Side-chain substitutions in a minibinder against a PaaI-like thioesterase

The target was an acyl-coenzyme A thioesterase PaaI-like protein from Solirubrobacter.

Target sequence: MRIEDHIVVPLDQTFDARYGLEYLEPTRARVTVTPAVLGADGTVQSGVYAAMAESIASTGTAVEVLPNGFIASGLNNSTHVVGAVREGALEAVATCRARGETEWLWDVEIGPPGGPVSAIATVAIAVRPKRV

The binder was a helical minibinder of 93 residues.

Starting sequence: STAAERKADDEMEKRLVRLLIDLRSALGTGNEAGIQKRVSELWELFEKQQKSPSDELAAVFLDLLEDFAAQNDVKHPAAREFLDKAIGALRAR

Here is the predicted structure of the unmutated complex.
């Protein structure tokens, strides 16, 4: 399926925009903790951590592979929440562990800036030719 | 082209992708200062690309910019103007 066949969403209505993902660098991003990212217990909902990890791993991969005619897409995401966050901000930093021919593996750490890690993820990103 | 020229071209291509990702993020969050900064940096990078004789570099720039424009609903005037003018110039090459 070609990219032109997809529905194009206004940029402020994408999933990443809705939870407020802000890139500082392709593999480092931040989310301000607002009610929009909190679960019912008042802590950051675990899916937000997974979304942050997915996005920055995909982006870090894309920077390297798009110029060569390849695309990056999520393959696997294993995110573990290890601390509660109720306010402030979250910063996610991705580190590439392996650059395979068809799969890149990333470690992602997420937590308040200067504070303890609140979530840890391993993300696999598929790398394949852009078209046909 | 030489190995040094190809490495420099590779870095320009990666820089383009980084700037487009940052621009997309700024557009999505309505960060006007971020939008203006990234558009300014995109113009500077594009001007540098236009001085290069490399057809390969130009082709990569065109592919990346066309895909970005096709995948994203860019309505911001400064960002739209950049995309339209850069794509137009690269197509006319």
């Amino acid at each position: 399926m070609r990219i032109e066949d997809h529905i194009v969403v206004p940029l402020d209505q994408t999933f990443d925009a809705r939870y407020g993902l802000e890139y500082l660098e392709p593999t480092r991003a931040r989310v301000t903790v607002t009610p929009a990212v909190l679960g019912a217990d008042g802590t950051v909902q675990s899916g937000v951590y997974a979304a942050m990890a997915e996005s920055i791993a995909s982006t870090g991969t894309a920077v390297e592979v798009l110029p060569n005619g390849f695309i990056a897409s999520g393959l696997n995401n294993s995110t573990h929440v290890v601390g509660a966050v109720r306010e402030g901000a979250l910063e996610a930093v991705a580190t590439c562990r392996a650059r395979g021919e068809t799969e890149w593996l990333w470690d992602v750490e997420i937590g308040p800036p200067g504070g303890p890690v609140s979530a840890i993820a391993t993300v696999a990103i598929a790398v394949r030719p852009k078209r046909v | 082209s030489t190995a040094a020229e190809r490495k420099a071209d590779d870095e320009m291509e990666k820089r383009l992708v980084r700037l487009l990702i940052d621009l997309r993020s700024a557009l999505g969050t309505g960060n006007e200062a971020g939008i203006q900064k990234r558009v300014s940096e995109l113009w500077e990078l594009f001007e540098k690309q236009q001085k290069s004789p490399s057809d390969e570099l130009a082709a990569v720039f065109l592919d990346l910019l066309e895909d970005f424009a096709a995948q994203n609903d860019v309505k911001h005037p400064a960002a739209r103007e950049f995309l339209d003018k850069a794509i137009g110039a690269l197509r006319a090459r």

The site on the target included a largely nonpolar stretch of helix and loop (T59, V63, L66 and P67), a strand running from E22 to E25, the helical residue L11, and the charged side chains of E64 and K130. The binder met it mainly with helices 1 and 3. All structures and binding effects described here were computed, and none was measured in an experiment.

Each candidate was made from the current lead, meaning the best design so far, and compared with it. The starting design was the first lead. Substitutions always refer to the binder.

1. Consider L64Y + D67Y, both in helix 3. L64 had rested against target L66, and D67 had formed a salt bridge with target K130. Relative to the current lead, predicted affinity was sharply lowered. The candidate could not be placed reliably on the target, so its contacts were unknown. Two bulky rings may have crowded the interface, and tyrosine could not supply the charge that had paired with the lysine.

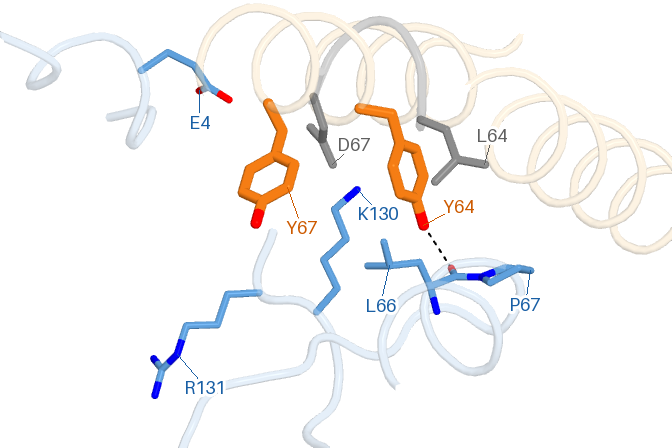
L64Y + D67Y near target L66, P67 and K130, with old side chains in gray, new ones in orange and target residues in blue. Each close-up shows one of several predicted models, with close polar atoms joined by dashes; the text goes by what most predictions agree on, which may be fewer bonds.

2. Q71R put a positive charge in helix 3, where the glutamine had only grazed target V8. This binder was predicted to hold the target far more loosely than the current lead did. No dependable bound arrangement emerged, and so faint an original contact did not explain so large a loss.

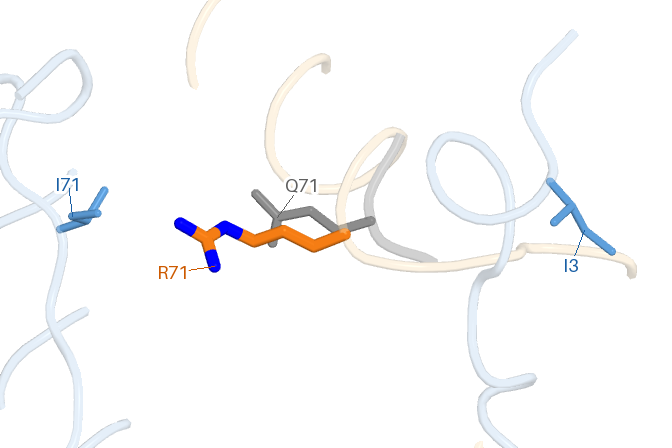
Binder substitution Q71R, shown with target I3 and I71.

3. V17F + I21V altered the middle of helix 1. V17 had nestled among target V63, L66 and P67, while I21 had leaned on target T59. The pair greatly weakened modelled binding and left the binder's position uncertain. Phenylalanine may have been too large for a space that suited valine, or the shorter side chain at 21 may have left a gap. The two effects could not be separated.

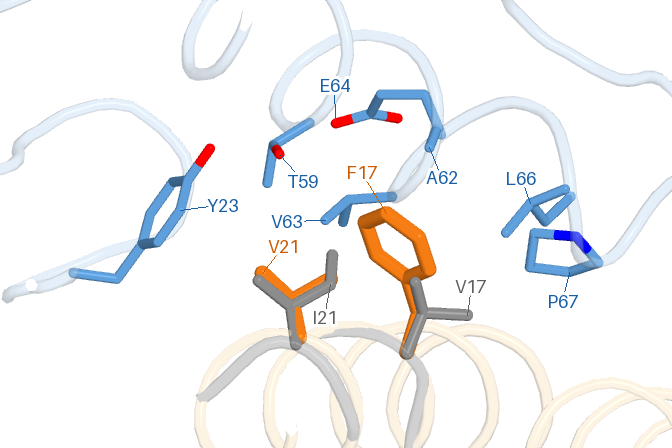
V17F + I21V overlaid on the lead's pose, with target T59, V63, L66 and P67.

4. E13A + S25T changed two helix 1 residues. E13 had lain against target P67, and S25 had touched target Y23 and hydrogen-bonded to its backbone. Against the current lead, the predicted advantage went to the lead by a wide margin. The new contacts could not be assigned. Alanine offers little surface for packing, and threonine's extra methyl group can restrict where its hydroxyl points, so either might have contributed.

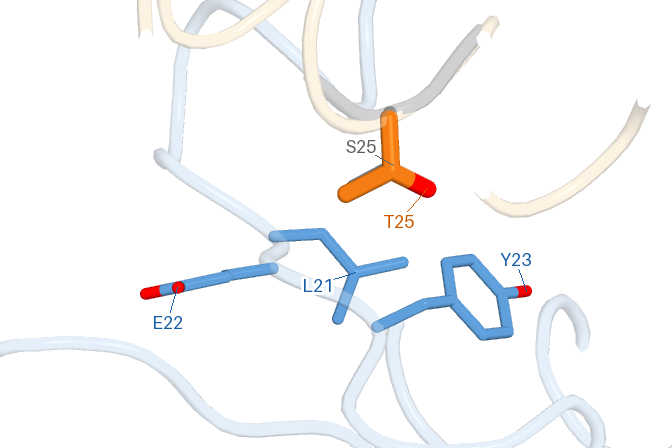
S25T overlaid on the lead's pose, with target L21, E22 and Y23.

5. E13A was then made alone, shortening the side chain that had met target P67. The outcome was a large loss of computed binding, with no settled placement on the target. This substitution was therefore damaging even without S25T. A glutamate's methylene groups can pack against a proline ring, and alanine was probably too short to do the same.

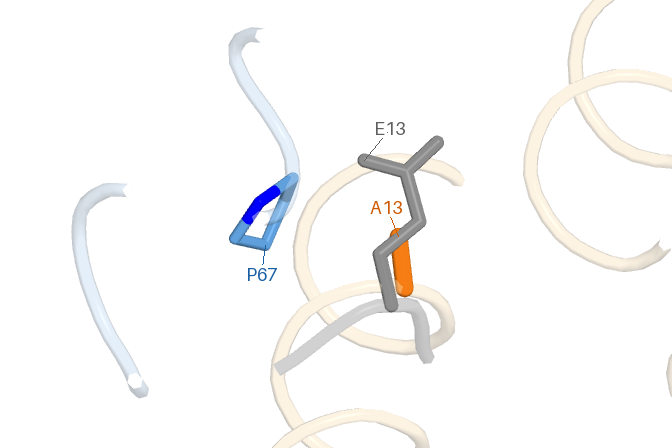
E13A beside target P67.

6. Consider K14M + G28V in helix 1. K14 had made a salt bridge with target E64, and G28 had lightly brushed target L11, D12 and A17. Expected affinity fell far below that of the current lead, and the modelled complex was too uncertain to interpret. Methionine gave up the charge pair, while valine may have needed room that glycine had not. Neither was tested alone.

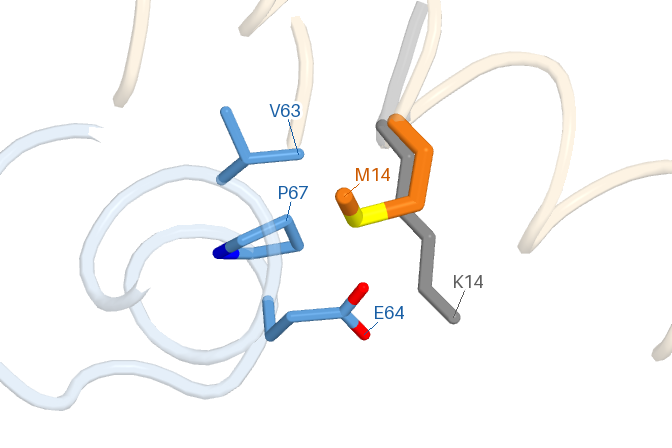
K14M overlaid on the lead's pose, with target V63, E64 and P67.

7. N31S + D73P changed two loop residues. N31 had made marginal contact with target E22, as had D73 with target V8 through L11. The candidate was predicted to bind much more loosely, and it had no trustworthy pose. Proline restricts the backbone and might have reshaped the loop where binder N72 met target L11, but the contacts alone did not account for the result.

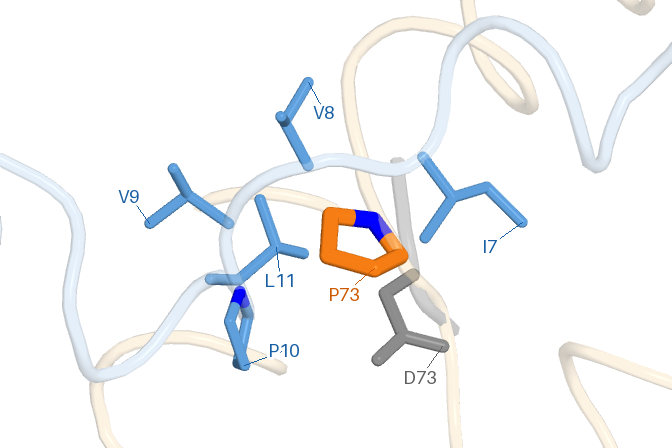
D73P with target V8, V9, P10 and L11.

8. L64Y was tried by itself, replacing the helix 3 leucine that had touched target L66. It severely weakened predicted binding, and no clear interface could be read. Binder D67 was retained this time, so the ring at 64 was enough to cause a loss. The position seemed to suit a compact aliphatic side chain better than a long aromatic one with a polar tip.

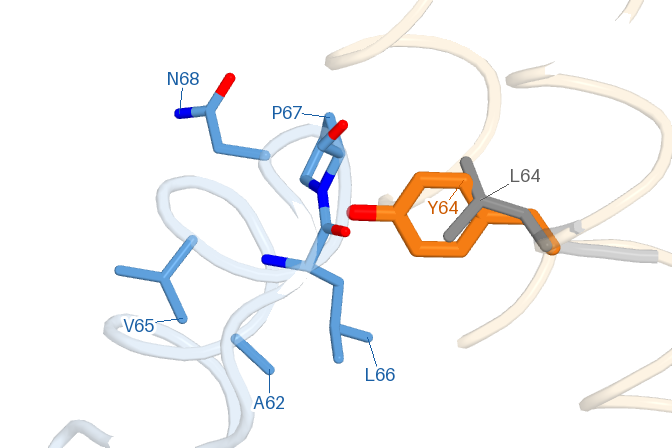
L64Y overlaid on the lead's pose, with target A62, L66 and P67.

9. L27I exchanged one isomer for another in helix 1, where the leucine had packed against target L11. Compared for modelled binding, the current lead came out far ahead, and the candidate's placement was unresolved. Size and hydrophobicity were essentially unchanged, which pointed to shape. Isoleucine branches closer to the backbone and may not have reached the target leucine in the same way.

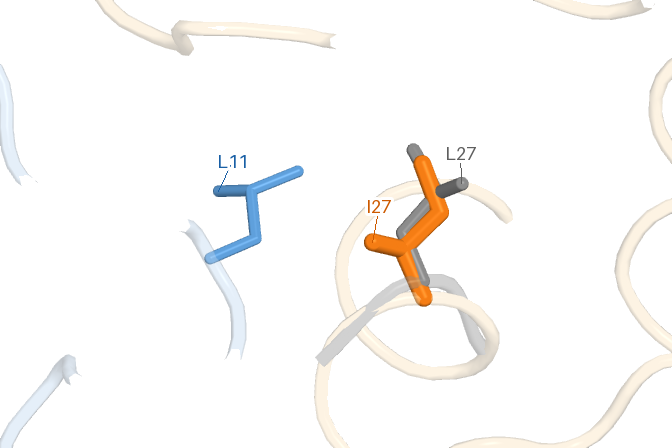
L27I overlaid on the lead's pose, with target L11.

10. L27I + D67W combined that same exchange opposite target L11 with a tryptophan in place of the aspartate paired with target K130. The outcome was a steep loss of predicted binding, again without a reliable complex. Removing the salt bridge may have hurt, but L27I had caused a large loss alone, so little could be concluded about the tryptophan.

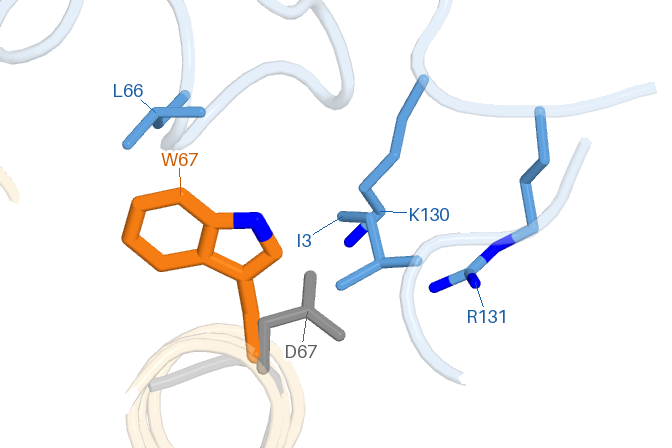
D67W overlaid on the lead's pose, with target L66, K130 and R131.

11. Consider D10Q, early in helix 1, where the aspartate had made no lasting contact with the target. Relative to the current lead, predicted affinity was raised, and this candidate became the lead. Q10 had no consistent partner either, so direct contacts did not explain the gain. Glutamine generally favors a helix more than aspartate does, and it may have steadied this segment.

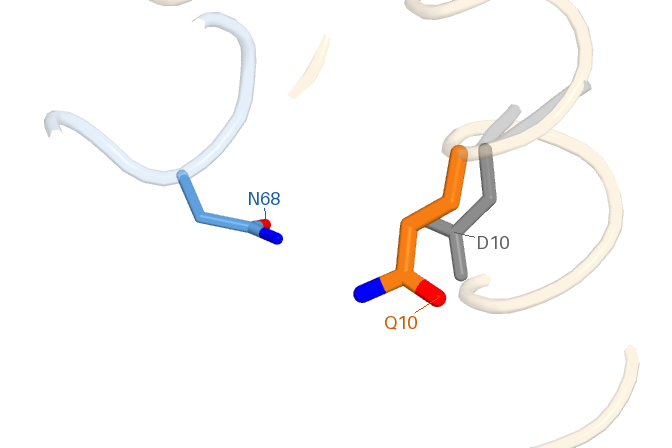
D10Q with target N68.

12. R18F replaced a helix 1 arginine that had lain against target P26 and V63. This binder was predicted to grip the target far more tightly, and it became the current lead, with D10Q retained. F18 packed against target Y23, E25 and P26. Elsewhere, binder K14, T29 and D73 gained contacts with target V63, G20 and V8, respectively, while binder S25 lost its hydrogen bond and packing with target Y23. A flat, nonpolar ring probably suited the tyrosine and proline surfaces, and it avoided the cost of partly burying a charge.

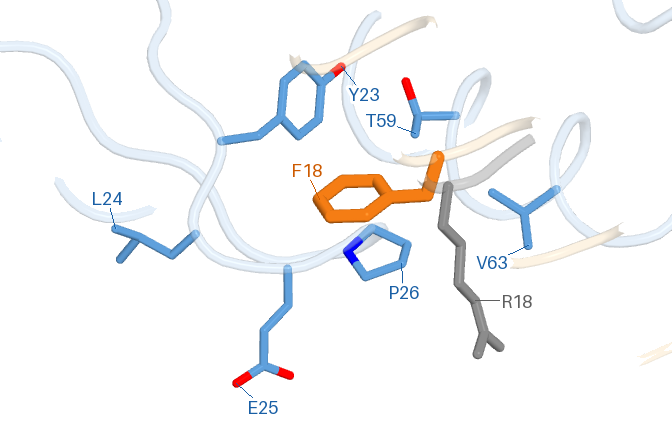
R18F among target Y23, E25, P26 and V63.

13. K14I + D67E altered two charged positions. In the current lead, K14 had packed against target V63 and E64, forming a salt bridge with the latter, and D67 had paired with target K130 and R131. The substitutions greatly weakened computed binding and gave no credible pose. Branched isoleucine may have fitted poorly where flexible lysine had lain, or the longer glutamate may have misplaced the negative charge.

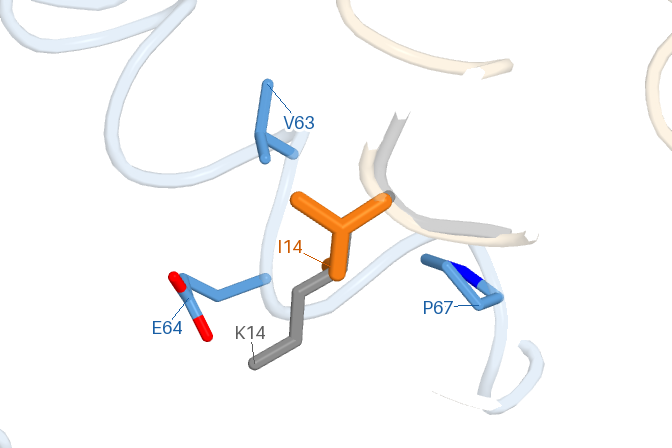
K14I overlaid on the lead's pose, with target V63, E64 and P67.

14. E13V + I21S shortened two side chains in helix 1. E13 had contacted target P67, and I21 had by then been resting on both Y23 and T59 of the target. Set against the current lead, the candidate was at a heavy predicted disadvantage, and its contacts could not be determined. Serine probably removed useful nonpolar packing at 21, although valine might also have been too short at 13.

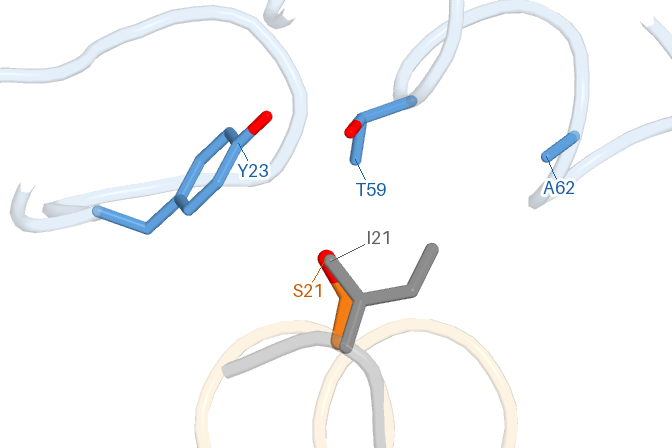
I21S overlaid on the lead's pose, with target Y23, T59 and A62.

15. K14S + D22G removed the helix 1 lysine that had touched target V63 and paired with target E64, along with an aspartate that had skimmed target Y23. The outcome was no real change in predicted binding, and the current lead was kept. S14 still touched target V63 and hydrogen-bonded to its backbone. Binder N31 gained a hydrogen bond to target E22, and binder R38 one to the backbone of target Y23, while binder D73 lost its packing on target V8. The salt bridge thus appeared replaceable, perhaps because the new bonds compensated.

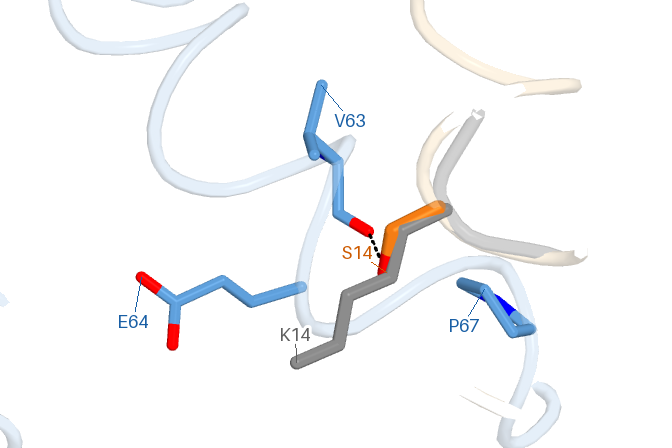
K14S with target V63, E64 and P67.

16. Consider E13F + V60I, which enlarged a residue in helix 1 and another in helix 3, both of which had contacted target P67. Modelled affinity was lowered relative to the current lead. F13 and I60 both still met the proline, so no lost contact explained the decline. Adding bulk from two directions may have crowded that small ring.

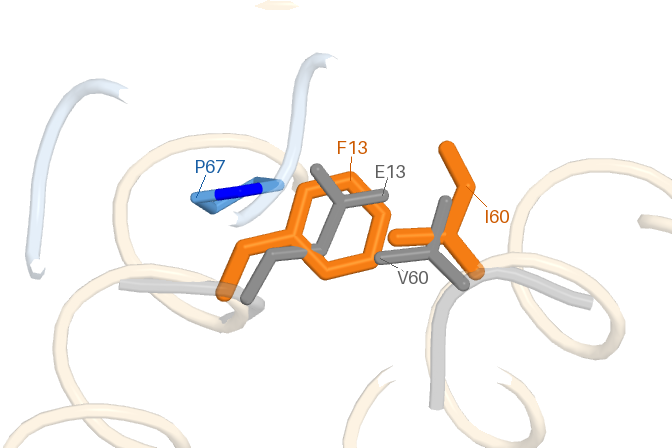
E13F + V60I around target P67.

17. E13L + D22A removed two negative charges from helix 1. E13 had packed against target P67, and D22 had only just reached target Y23. The candidate was predicted to bind more tightly and became the current lead. L13 kept the proline contact, and A22 stayed at the fringe of the tyrosine. Binder Q10 gained a hydrogen bond to target N68, as did binder T29 and N31 to target E22. Leucine plausibly offered similar reach with a more nonpolar surface, while alanine may have stabilized the helix or eased repulsion from the target's acidic strand. Neither could be credited alone.

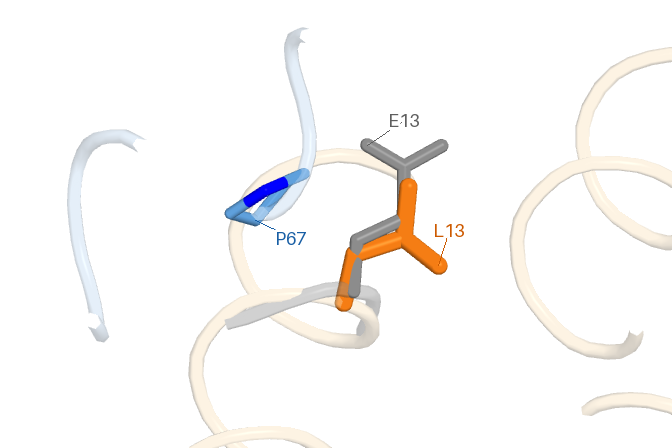
E13L beside target P67.

18. D63I placed a nonpolar side chain in helix 3, where the aspartate had formed a salt bridge with target K130. It left expected binding essentially unchanged and was not carried forward. I63 made only glancing contact with the lysine. The lost bridge may have mattered little because binder D67 remained available to pair with the same residue.

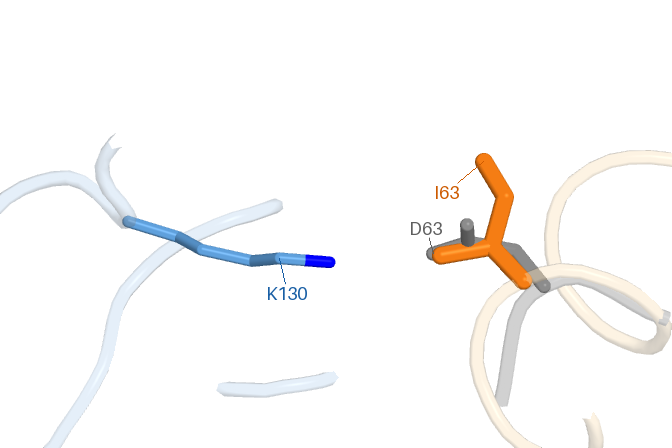
D63I beside target K130.

The best design overall was candidate 17, which carried D10Q + E13L + R18F + D22A. It was predicted to bind far better than the starting design, and its interface was modelled with confidence.

Final sequence: STAAERKADQEMLKRLVFLLIALRSALGTGNEAGIQKRVSELWELFEKQQKSPSDELAAVFLDLLEDFAAQNDVKHPAAREFLDKAIGALRAR

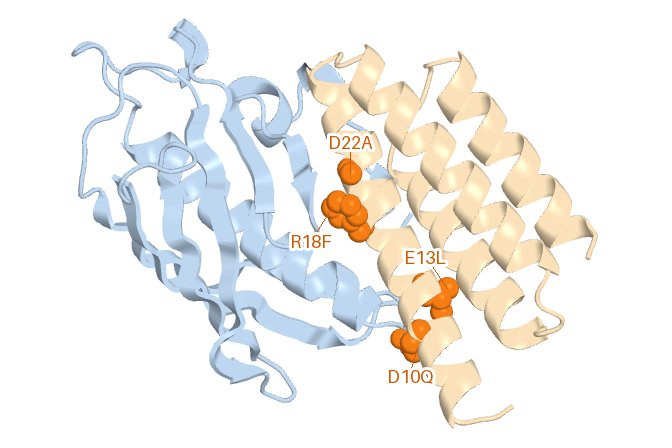
The whole final complex, with the target in pale blue, the binder in pale orange and the side chains that differ from the start as orange spheres.

The predictions favored a binder whose helix 1 laid closely fitted nonpolar side chains across the site. The clearest preference was for phenylalanine at 18, against target Y23, E25 and P26. Alongside it, the best design had leucine at 13 for target P67, valine at 17 for target V63, L66 and P67, isoleucine at 21 for target Y23 and T59, and leucine at 27 for target L11. Helix 3 added V60 and L64 against target P67 and L66.

Around this core, the predictions favored glutamine over aspartate at 10. The best design also had alanine at 22, hydrogen bonds from T29 and N31 to target E22, and aspartate at 67 facing target K130, although D67 was never changed alone. The salt bridges from binder K14 and D63 could each be given up in at least one setting.

The single substitutions to avoid, according to the predictions, were alanine at 13, isoleucine at 27, tyrosine at 64 and arginine at 71. Paired substitutions argued more tentatively against enlarging 17 or 28, shrinking 21, putting proline at 73, or crowding target P67 from both helices at once.